Substitutions in a minibinder directed at cystatin-8

The target is cystatin-8: MPRCRWLSLILLTIPLALVARKDPKKNETGVLRKLKPVNASNANVKQCLWFAMQEYNKESEDKYVFLVVKTLQAQLQVTNLLEYLIDVEIARSDCRKPLSTNEICAIQENSKLKRKLSCSFLVGALPWNGEFTVMEKKCEDA

The starting design is a 69-residue helical minibinder: VSRYSAETTAALLRFFQERLERADDGDPPASIGEWFQDREDYEALLRSAGDADKEELREIYEFFKRLAQ

Predicted structure:
Amino acid sequence: MPRCRWLSLILLTIPLALVARKDPKKNETGVLRKLKPVNASNANVKQCLWFAMQEYNKESEDKYVFLVVKTLQAQLQVTNLLEYLIDVEIARSDCRKPLSTNEICAIQENSKLKRKLSCSFLVGALPWNGEFTVMEKKCEDA
Amino acid sequence: VSRYSAETTAALLRFFQERLERADDGDPPASIGEWFQDREDYEALLRSAGDADKEELREIYEFFKRLAQ
Repeated sequence: MPRCRWLSLILLTIPLALVARKDPKKNETGVLRKLKPVNASNANVKQCLWFAMQEYNKESEDKYVFLVVKTLQAQLQVTNLLEYLIDVEIARSDCRKPLSTNEICAIQENSKLKRKLSCSFLVGALPWNGEFTVMEKKCEDA
Repeated sequence: VSRYSAETTAALLRFFQERLERADDGDPPASIGEWFQDREDYEALLRSAGDADKEELREIYEFFKRLAQ
């Protein structure tokens, strides 16, 4: 029987979000950081960034969806997970939450609503199992 | 709940670590993000797999090869 579960990897991330709430403190200092650069266009990086942005927008109290403007750097270290550290610029869009299925969002142009952030996401992943967790998030005004 | 065995996960993590350690300083390989496009890398994974299920590894190899394209 073919394994069609590859197409539904995104739907399996909900349990990982609950695990992530339990683990951030345990992993913060337990492994020396041996991060090495990887290509930001890497498929695992893109998937981890997508997951991190879903979690960011879900947890944000902002009325608008934030989008990635550019990816500044990606790094990898291997522990009991693939751990990607992704540095990005994100910005408020013109889309209000909740986002409709077919909505296309652009970066906010109204000077009163513009906001840009510089964020660093540490994302733990077992991509072959569809398992993702945001282990650390740091954002500041850019 | 994971889809693949713990042995498969361990083999893949070792493989990623070994590839990451082989990357030279100052010139990260353009292909780190394309970890399974090289047949030689797949064969090295199989040699280092230990008790991992080789059919699972082949399935994962083919998935990542397509994803990298």

The site combines a nonpolar strand surface on the target, including Leu76, Val78 and Leu82, with a helical turn bearing Pro127, Trp128 and Asn129, and a loop from Lys36 to Asn42. The binder's first helix lies across the strands, and its first and fourth helices both meet Trp128. All structures and binding effects described here are computed, and none has been measured. Each variant is made from and compared with the working design, the best so far, which is initially the starting sequence.

With L12E/A30E/E59I, predicted affinity falls sharply. No reliable bound arrangement emerges, so the new contacts cannot be read. Binder Leu12 ordinarily rests against target Trp128, whereas Ala30 only grazes the target and Glu59 has no lasting contact. A carboxylate buried beside the indole ring is a plausible cause, although the substitutions are not separated.

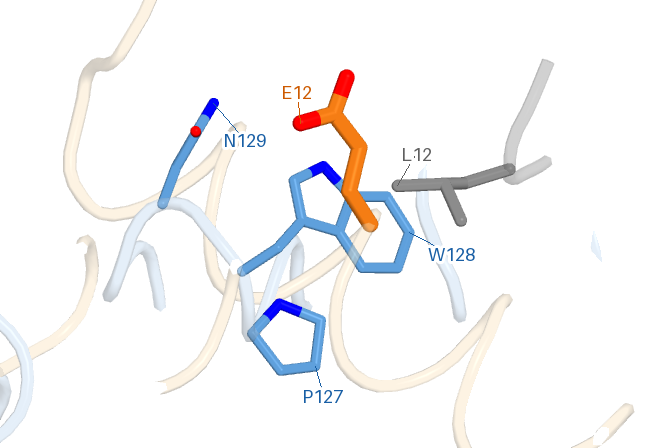
L12E is shown near target Pro127, Trp128 and Asn129, with the old side chain gray, the new one orange and target residues blue. These views use one predicted model apiece and draw its polar contacts as dashes; the text counts only contacts that most of the models share.

The variant V1Y/E34L/F64H is computed to be unfavorable. Binder positions 1 and 34 remain marginal, but His64 gives up the packing of Phe64 against target Pro127 and Trp128. Hydrogen bonds from binder residues 2 to 4 to target Asn129 and Glu131 also disappear. The smaller, more polar histidine may cover this nonpolar patch poorly.

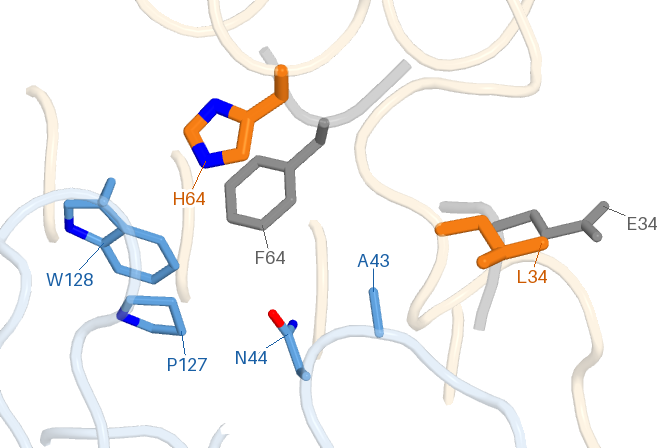
F64H and E34L are shown with target Ala43, Asn44, Pro127 and Trp128.

Predicted affinity falls with L12A alone. Binder Ala12 still reaches target Trp128, and binder Phe63 now joins it there, but the hydrogen bonds of binder Ser2, Tyr4 and Thr9 are lost. A methyl group seems too small to keep the neighboring contacts in register.

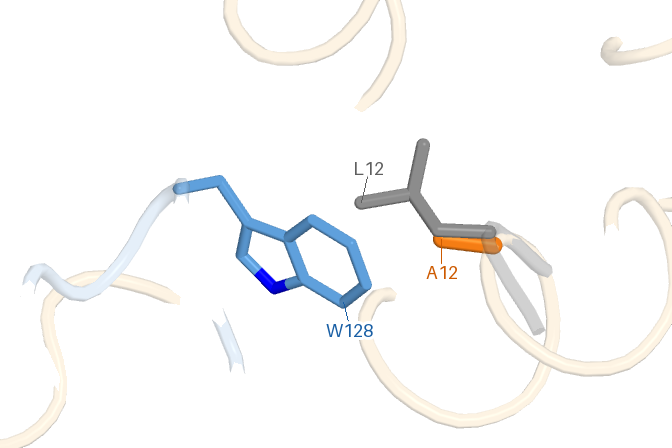
L12A is shown beside target Trp128.

For Y4W/F16M/E21D, predicted affinity falls. Binder Met16 retains target Leu82 but loses the contact that Phe16 makes with Trp128, while the bulkier binder Trp4 reaches target Arg5 and Leu9. The binder shifts, trading hydrogen bonds near its amino terminus for polar contacts elsewhere. Losing the ring at position 16 may contribute, but its share is unknown.

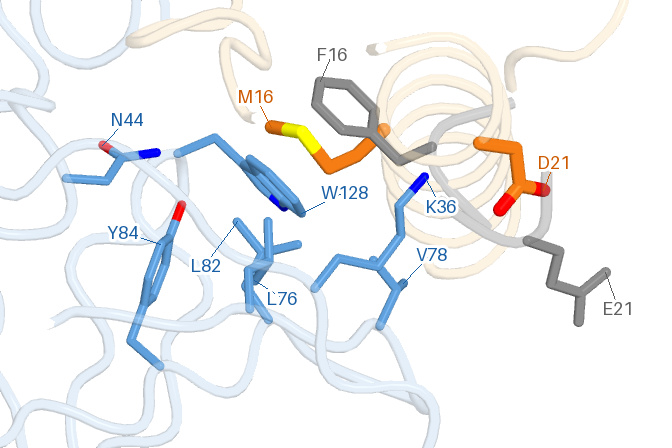
F16M and E21D are shown with target residues including Lys36, Leu82 and Trp128.

The substitution P28Y is computed to be unfavorable. Binder Tyr28 keeps the contact with target Pro37 and adds Val38, so the contacts do not explain the result. Proline may help by restraining the binder loop.

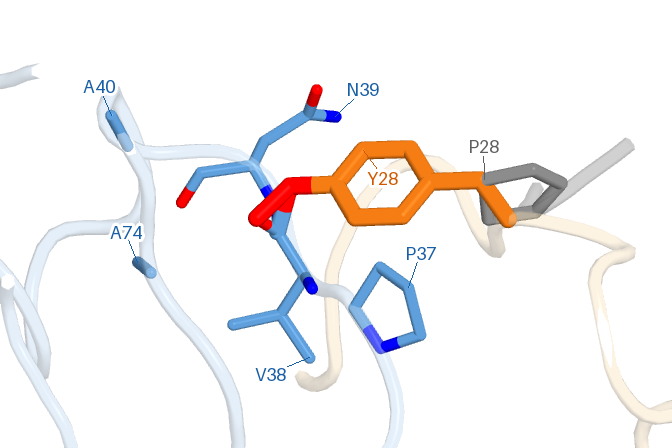
P28Y is shown near target Pro37, Val38 and Asn39.

R3A/L20K/P28M brings a large fall in predicted affinity, and the binder can no longer be placed with confidence. In the working design, Leu20 lies against target Lys36 and Leu76. A lysine there would bring positive charge beside another lysine and a nonpolar surface, a likely liability, though the loss of binder Pro28 or Arg3 may also matter.

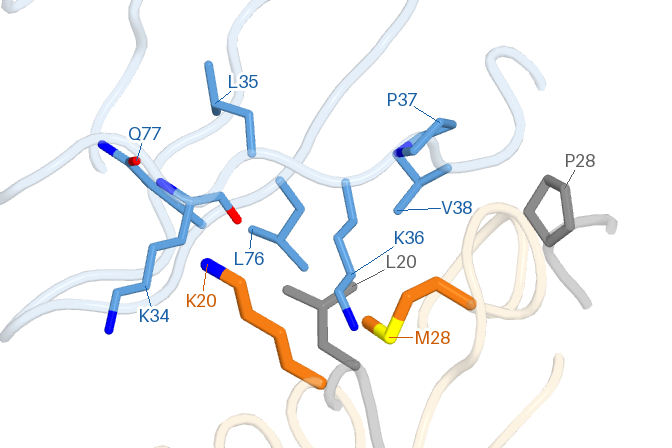
L20K and P28M are shown with target residues including Lys36, Pro37 and Leu76.

With A23G, predicted affinity falls. Binder Ala23 only brushes target Lys36, yet its replacement shifts the binder, parting its Ile32 from target Val38 and breaking the hydrogen bonds of its Ser2 and Arg3. Glycine's backbone freedom may loosen a loop that positions other residues.

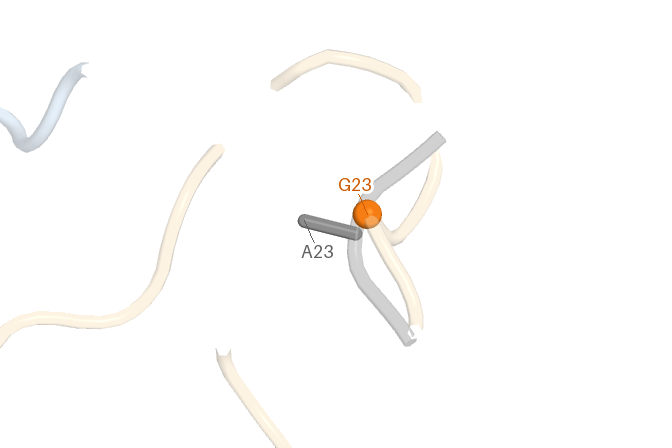
A23G is shown with no target residue near enough to be drawn.

Q17A is computed to be unfavorable. Binder Ala17 still meets target Val78, but the binder moves, and its Ile32 and Phe64 leave target Val38 and Pro127, respectively. The longer glutamine may help set the angle of the first helix on the strands.

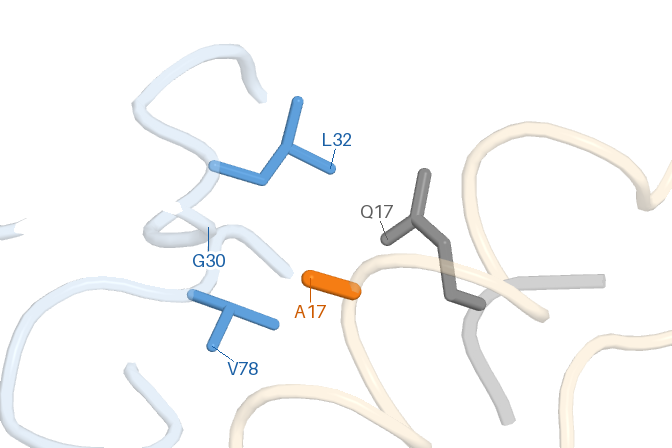
Q17A is shown with target Gly30, Leu32 and Val78.

Predicted affinity is essentially unchanged by S2K/Y4R/L12V, which is not kept. Binder Val12 maintains packing with target Trp128, and Arg4 replaces aromatic packing with a hydrogen bond to that residue's backbone. Other bonds near the binder's amino terminus are lost, while binder Asp24 gains a salt bridge to target Lys36. The gains and losses may offset each other.

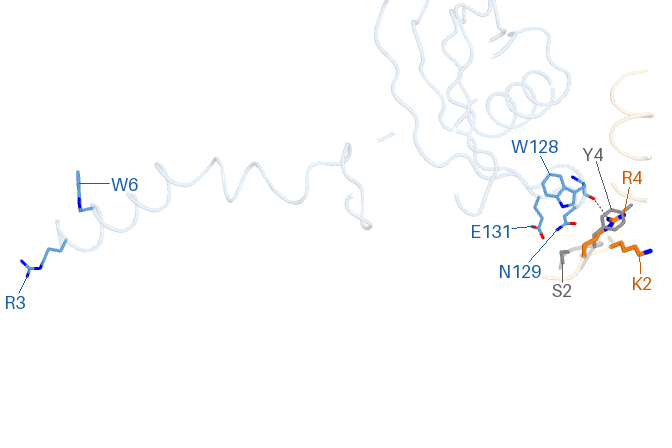
Y4R and S2K are shown with target residues including Trp128, Asn129 and Glu131.

Y4F/F16Y/E59R is computed to be about neutral, and the starting sequence remains the working design. Binder Phe4 preserves the contacts of Tyr4, suggesting that the hydroxyl is dispensable. Binder Tyr16 keeps its ring against target Leu82 and Trp128 and adds a hydrogen bond to Asn44, but the binder shifts and exchanges other contacts.

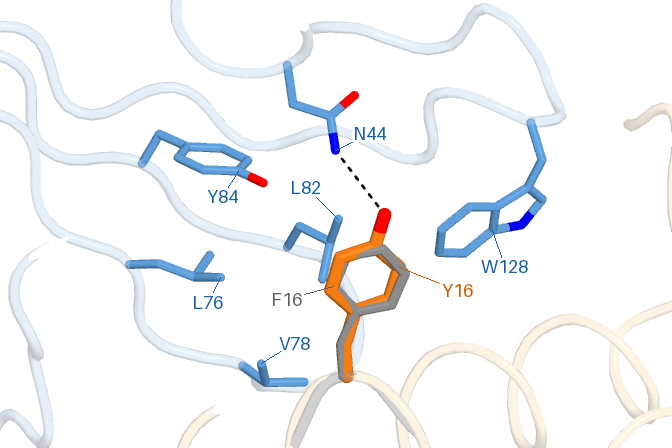
F16Y is shown with target residues including Asn44, Leu82 and Trp128.

With P29D, predicted affinity rises, and this variant becomes the working design. Neither proline nor aspartate at binder position 29 holds a steady target contact in this comparison, so the contacts offer no explanation. A change in the loop's shape or charge is one possibility.

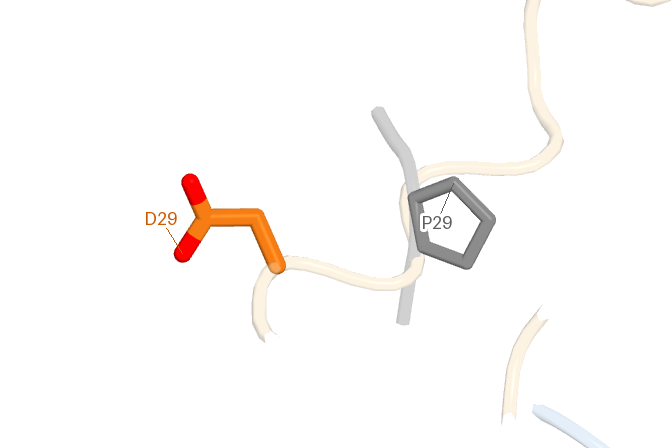
P29D is shown with no target residue near enough to be drawn.

The variant T9S/L12V/Q17R is computed to be favorable, and all three substitutions are carried forward. Binder Ser9 keeps the hydrogen bond to target Trp128, Val12 stays against the same residue, and Leu13 takes over the contact with target Leu126. Binder Arg17 lies on target Val78 and adds a hydrogen bond to the backbone of Thr79, as suits a long aliphatic stem ending in a donor group. Binder Ser2 and Glu21 also gain hydrogen bonds. No single substitution can be given the credit.

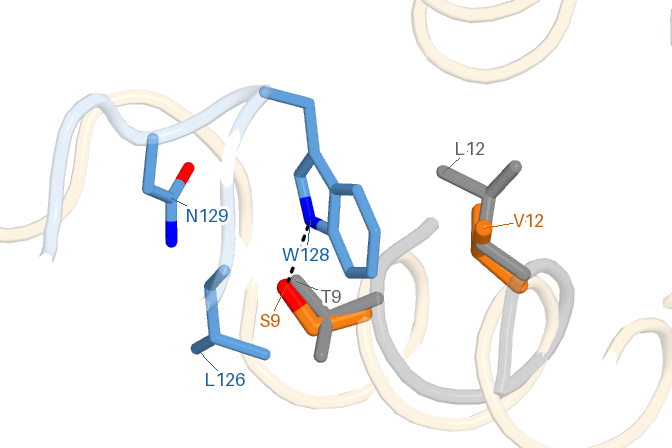
T9S and L12V are shown with target Leu126, Trp128 and Asn129.

Predicted affinity falls steeply with Y4Q/L13A/R17L, which yields no dependable model of the complex. In the working design, Leu13 spans target Val78, Asn80, Leu81, Leu82, Leu126 and Trp128, so alanine probably leaves a central cavity. The variant also removes the ring of binder Tyr4 and the donor group of Arg17, and any of these losses may contribute.

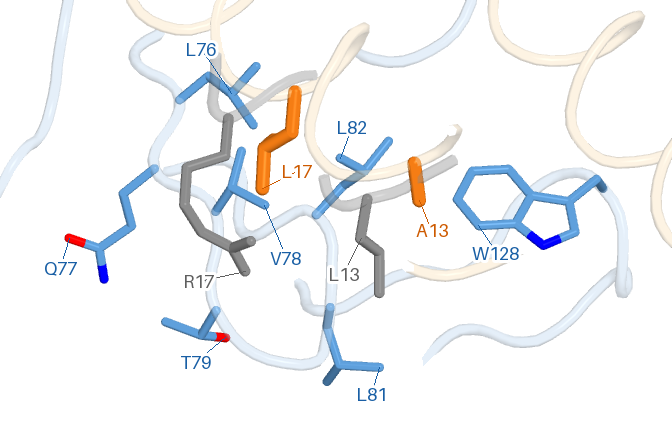
L13A and R17L are shown with target residues including Val78, Thr79, Leu82 and Trp128.

I32V leaves predicted affinity about level and is not retained. Binder Val32 rests on target Val38, whereas Ile32 rests on Leu76. Either branched side chain apparently finds a nonpolar partner here.

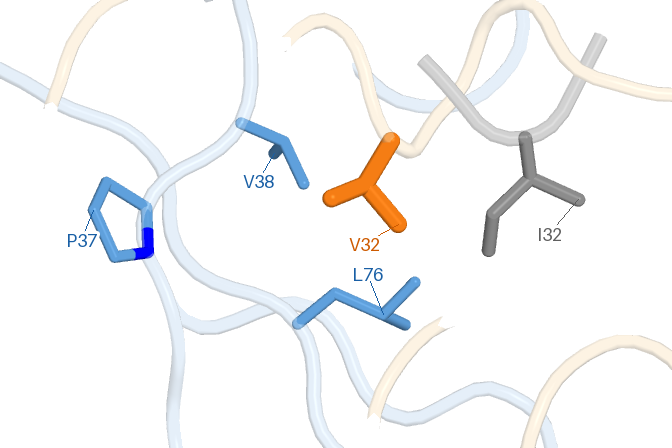
I32V is shown with target Pro37, Val38 and Leu76.

D27G is computed to make little difference, and the working design stands. Neither residue at binder position 27 engages the target steadily, consistent with a tolerant loop position.

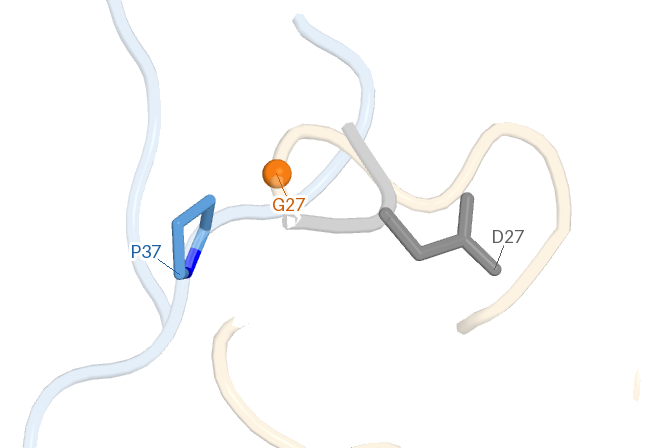
D27G is shown near target Pro37.

With E21D, predicted affinity scarcely moves, and Glu21 is kept. Both binder residues form a backbone hydrogen bond with target Lys36, which seems indifferent to the length of the acidic side chain.

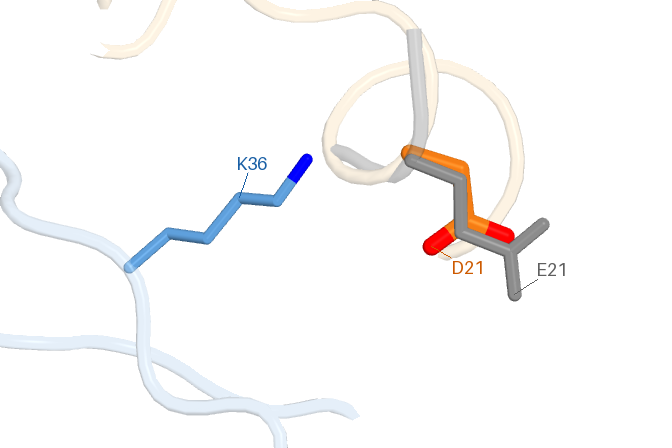
E21D is shown beside target Lys36.

V1M/R3K/I32V is computed to be roughly neutral and is set aside. Binder Met1 has no lasting contact, and Val32 this time stays on target Leu76. Binder Lys3 touches target Asn129 more lightly than Arg3 does, while binder Ser9 gains a hydrogen bond to it, perhaps in compensation.

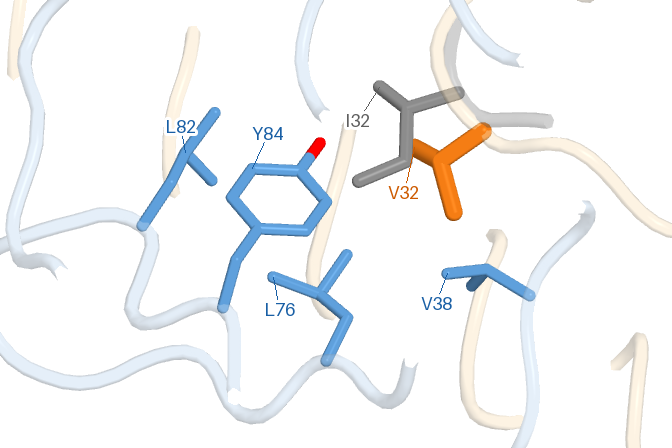
I32V is shown with target Val38, Leu76, Leu82 and Tyr84.

The best design overall carries T9S/L12V/Q17R/P29D: VSRYSAETSAAVLRFFRERLERADDGDPDASIGEWFQDREDYEALLRSAGDADKEELREIYEFFKRLAQ

Its predicted affinity exceeds that of the starting design, and its interface is modelled with confidence. In this model, binder Asp25 forms a salt bridge with target Lys36, and binder Pro28 and Asp29 hydrogen bond to target Asn39. The Asp29 bond might bear on the effect of P29D, but it is not a steady feature when that substitution is first made.

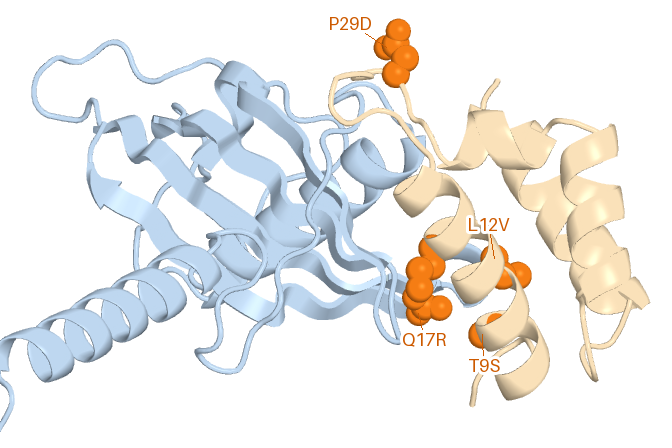
The whole final complex is shown with the target pale blue, the binder pale orange and side chains that differ from the start as orange spheres.

The predictions favor a binder that surrounds target Trp128 and covers the adjoining strands with nonpolar side chains. Binder Leu13 bridges these two surfaces, while Phe16, Leu20 and Ile32 extend the cover over target Leu82 and Leu76. Binder Tyr4, Val12, Ile60, Phe63 and Phe64 enclose the tryptophan, and a small hydroxyl residue at position 9 hydrogen bonds to it. Leucine or valine suits binder position 12, isoleucine or valine suits 32, and phenylalanine or tyrosine appears acceptable at 16. At position 17, the preference seems to be for a long side chain with a polar tip, able to cross target Val78 toward Thr79.

The predictions disfavor alanine at binder positions 12 and 17, glycine at 23 and tyrosine in place of Pro28, while preferring aspartate to proline at 29. Less certainly, because the evidence comes from combined substitutions, they argue against charge at 12 or 20, a truncated side chain at 13, methionine at 16 and histidine at 64. Positions 21 and 27 tolerate the changes tried, but other loop positions affect predicted affinity even where they hardly touch the target.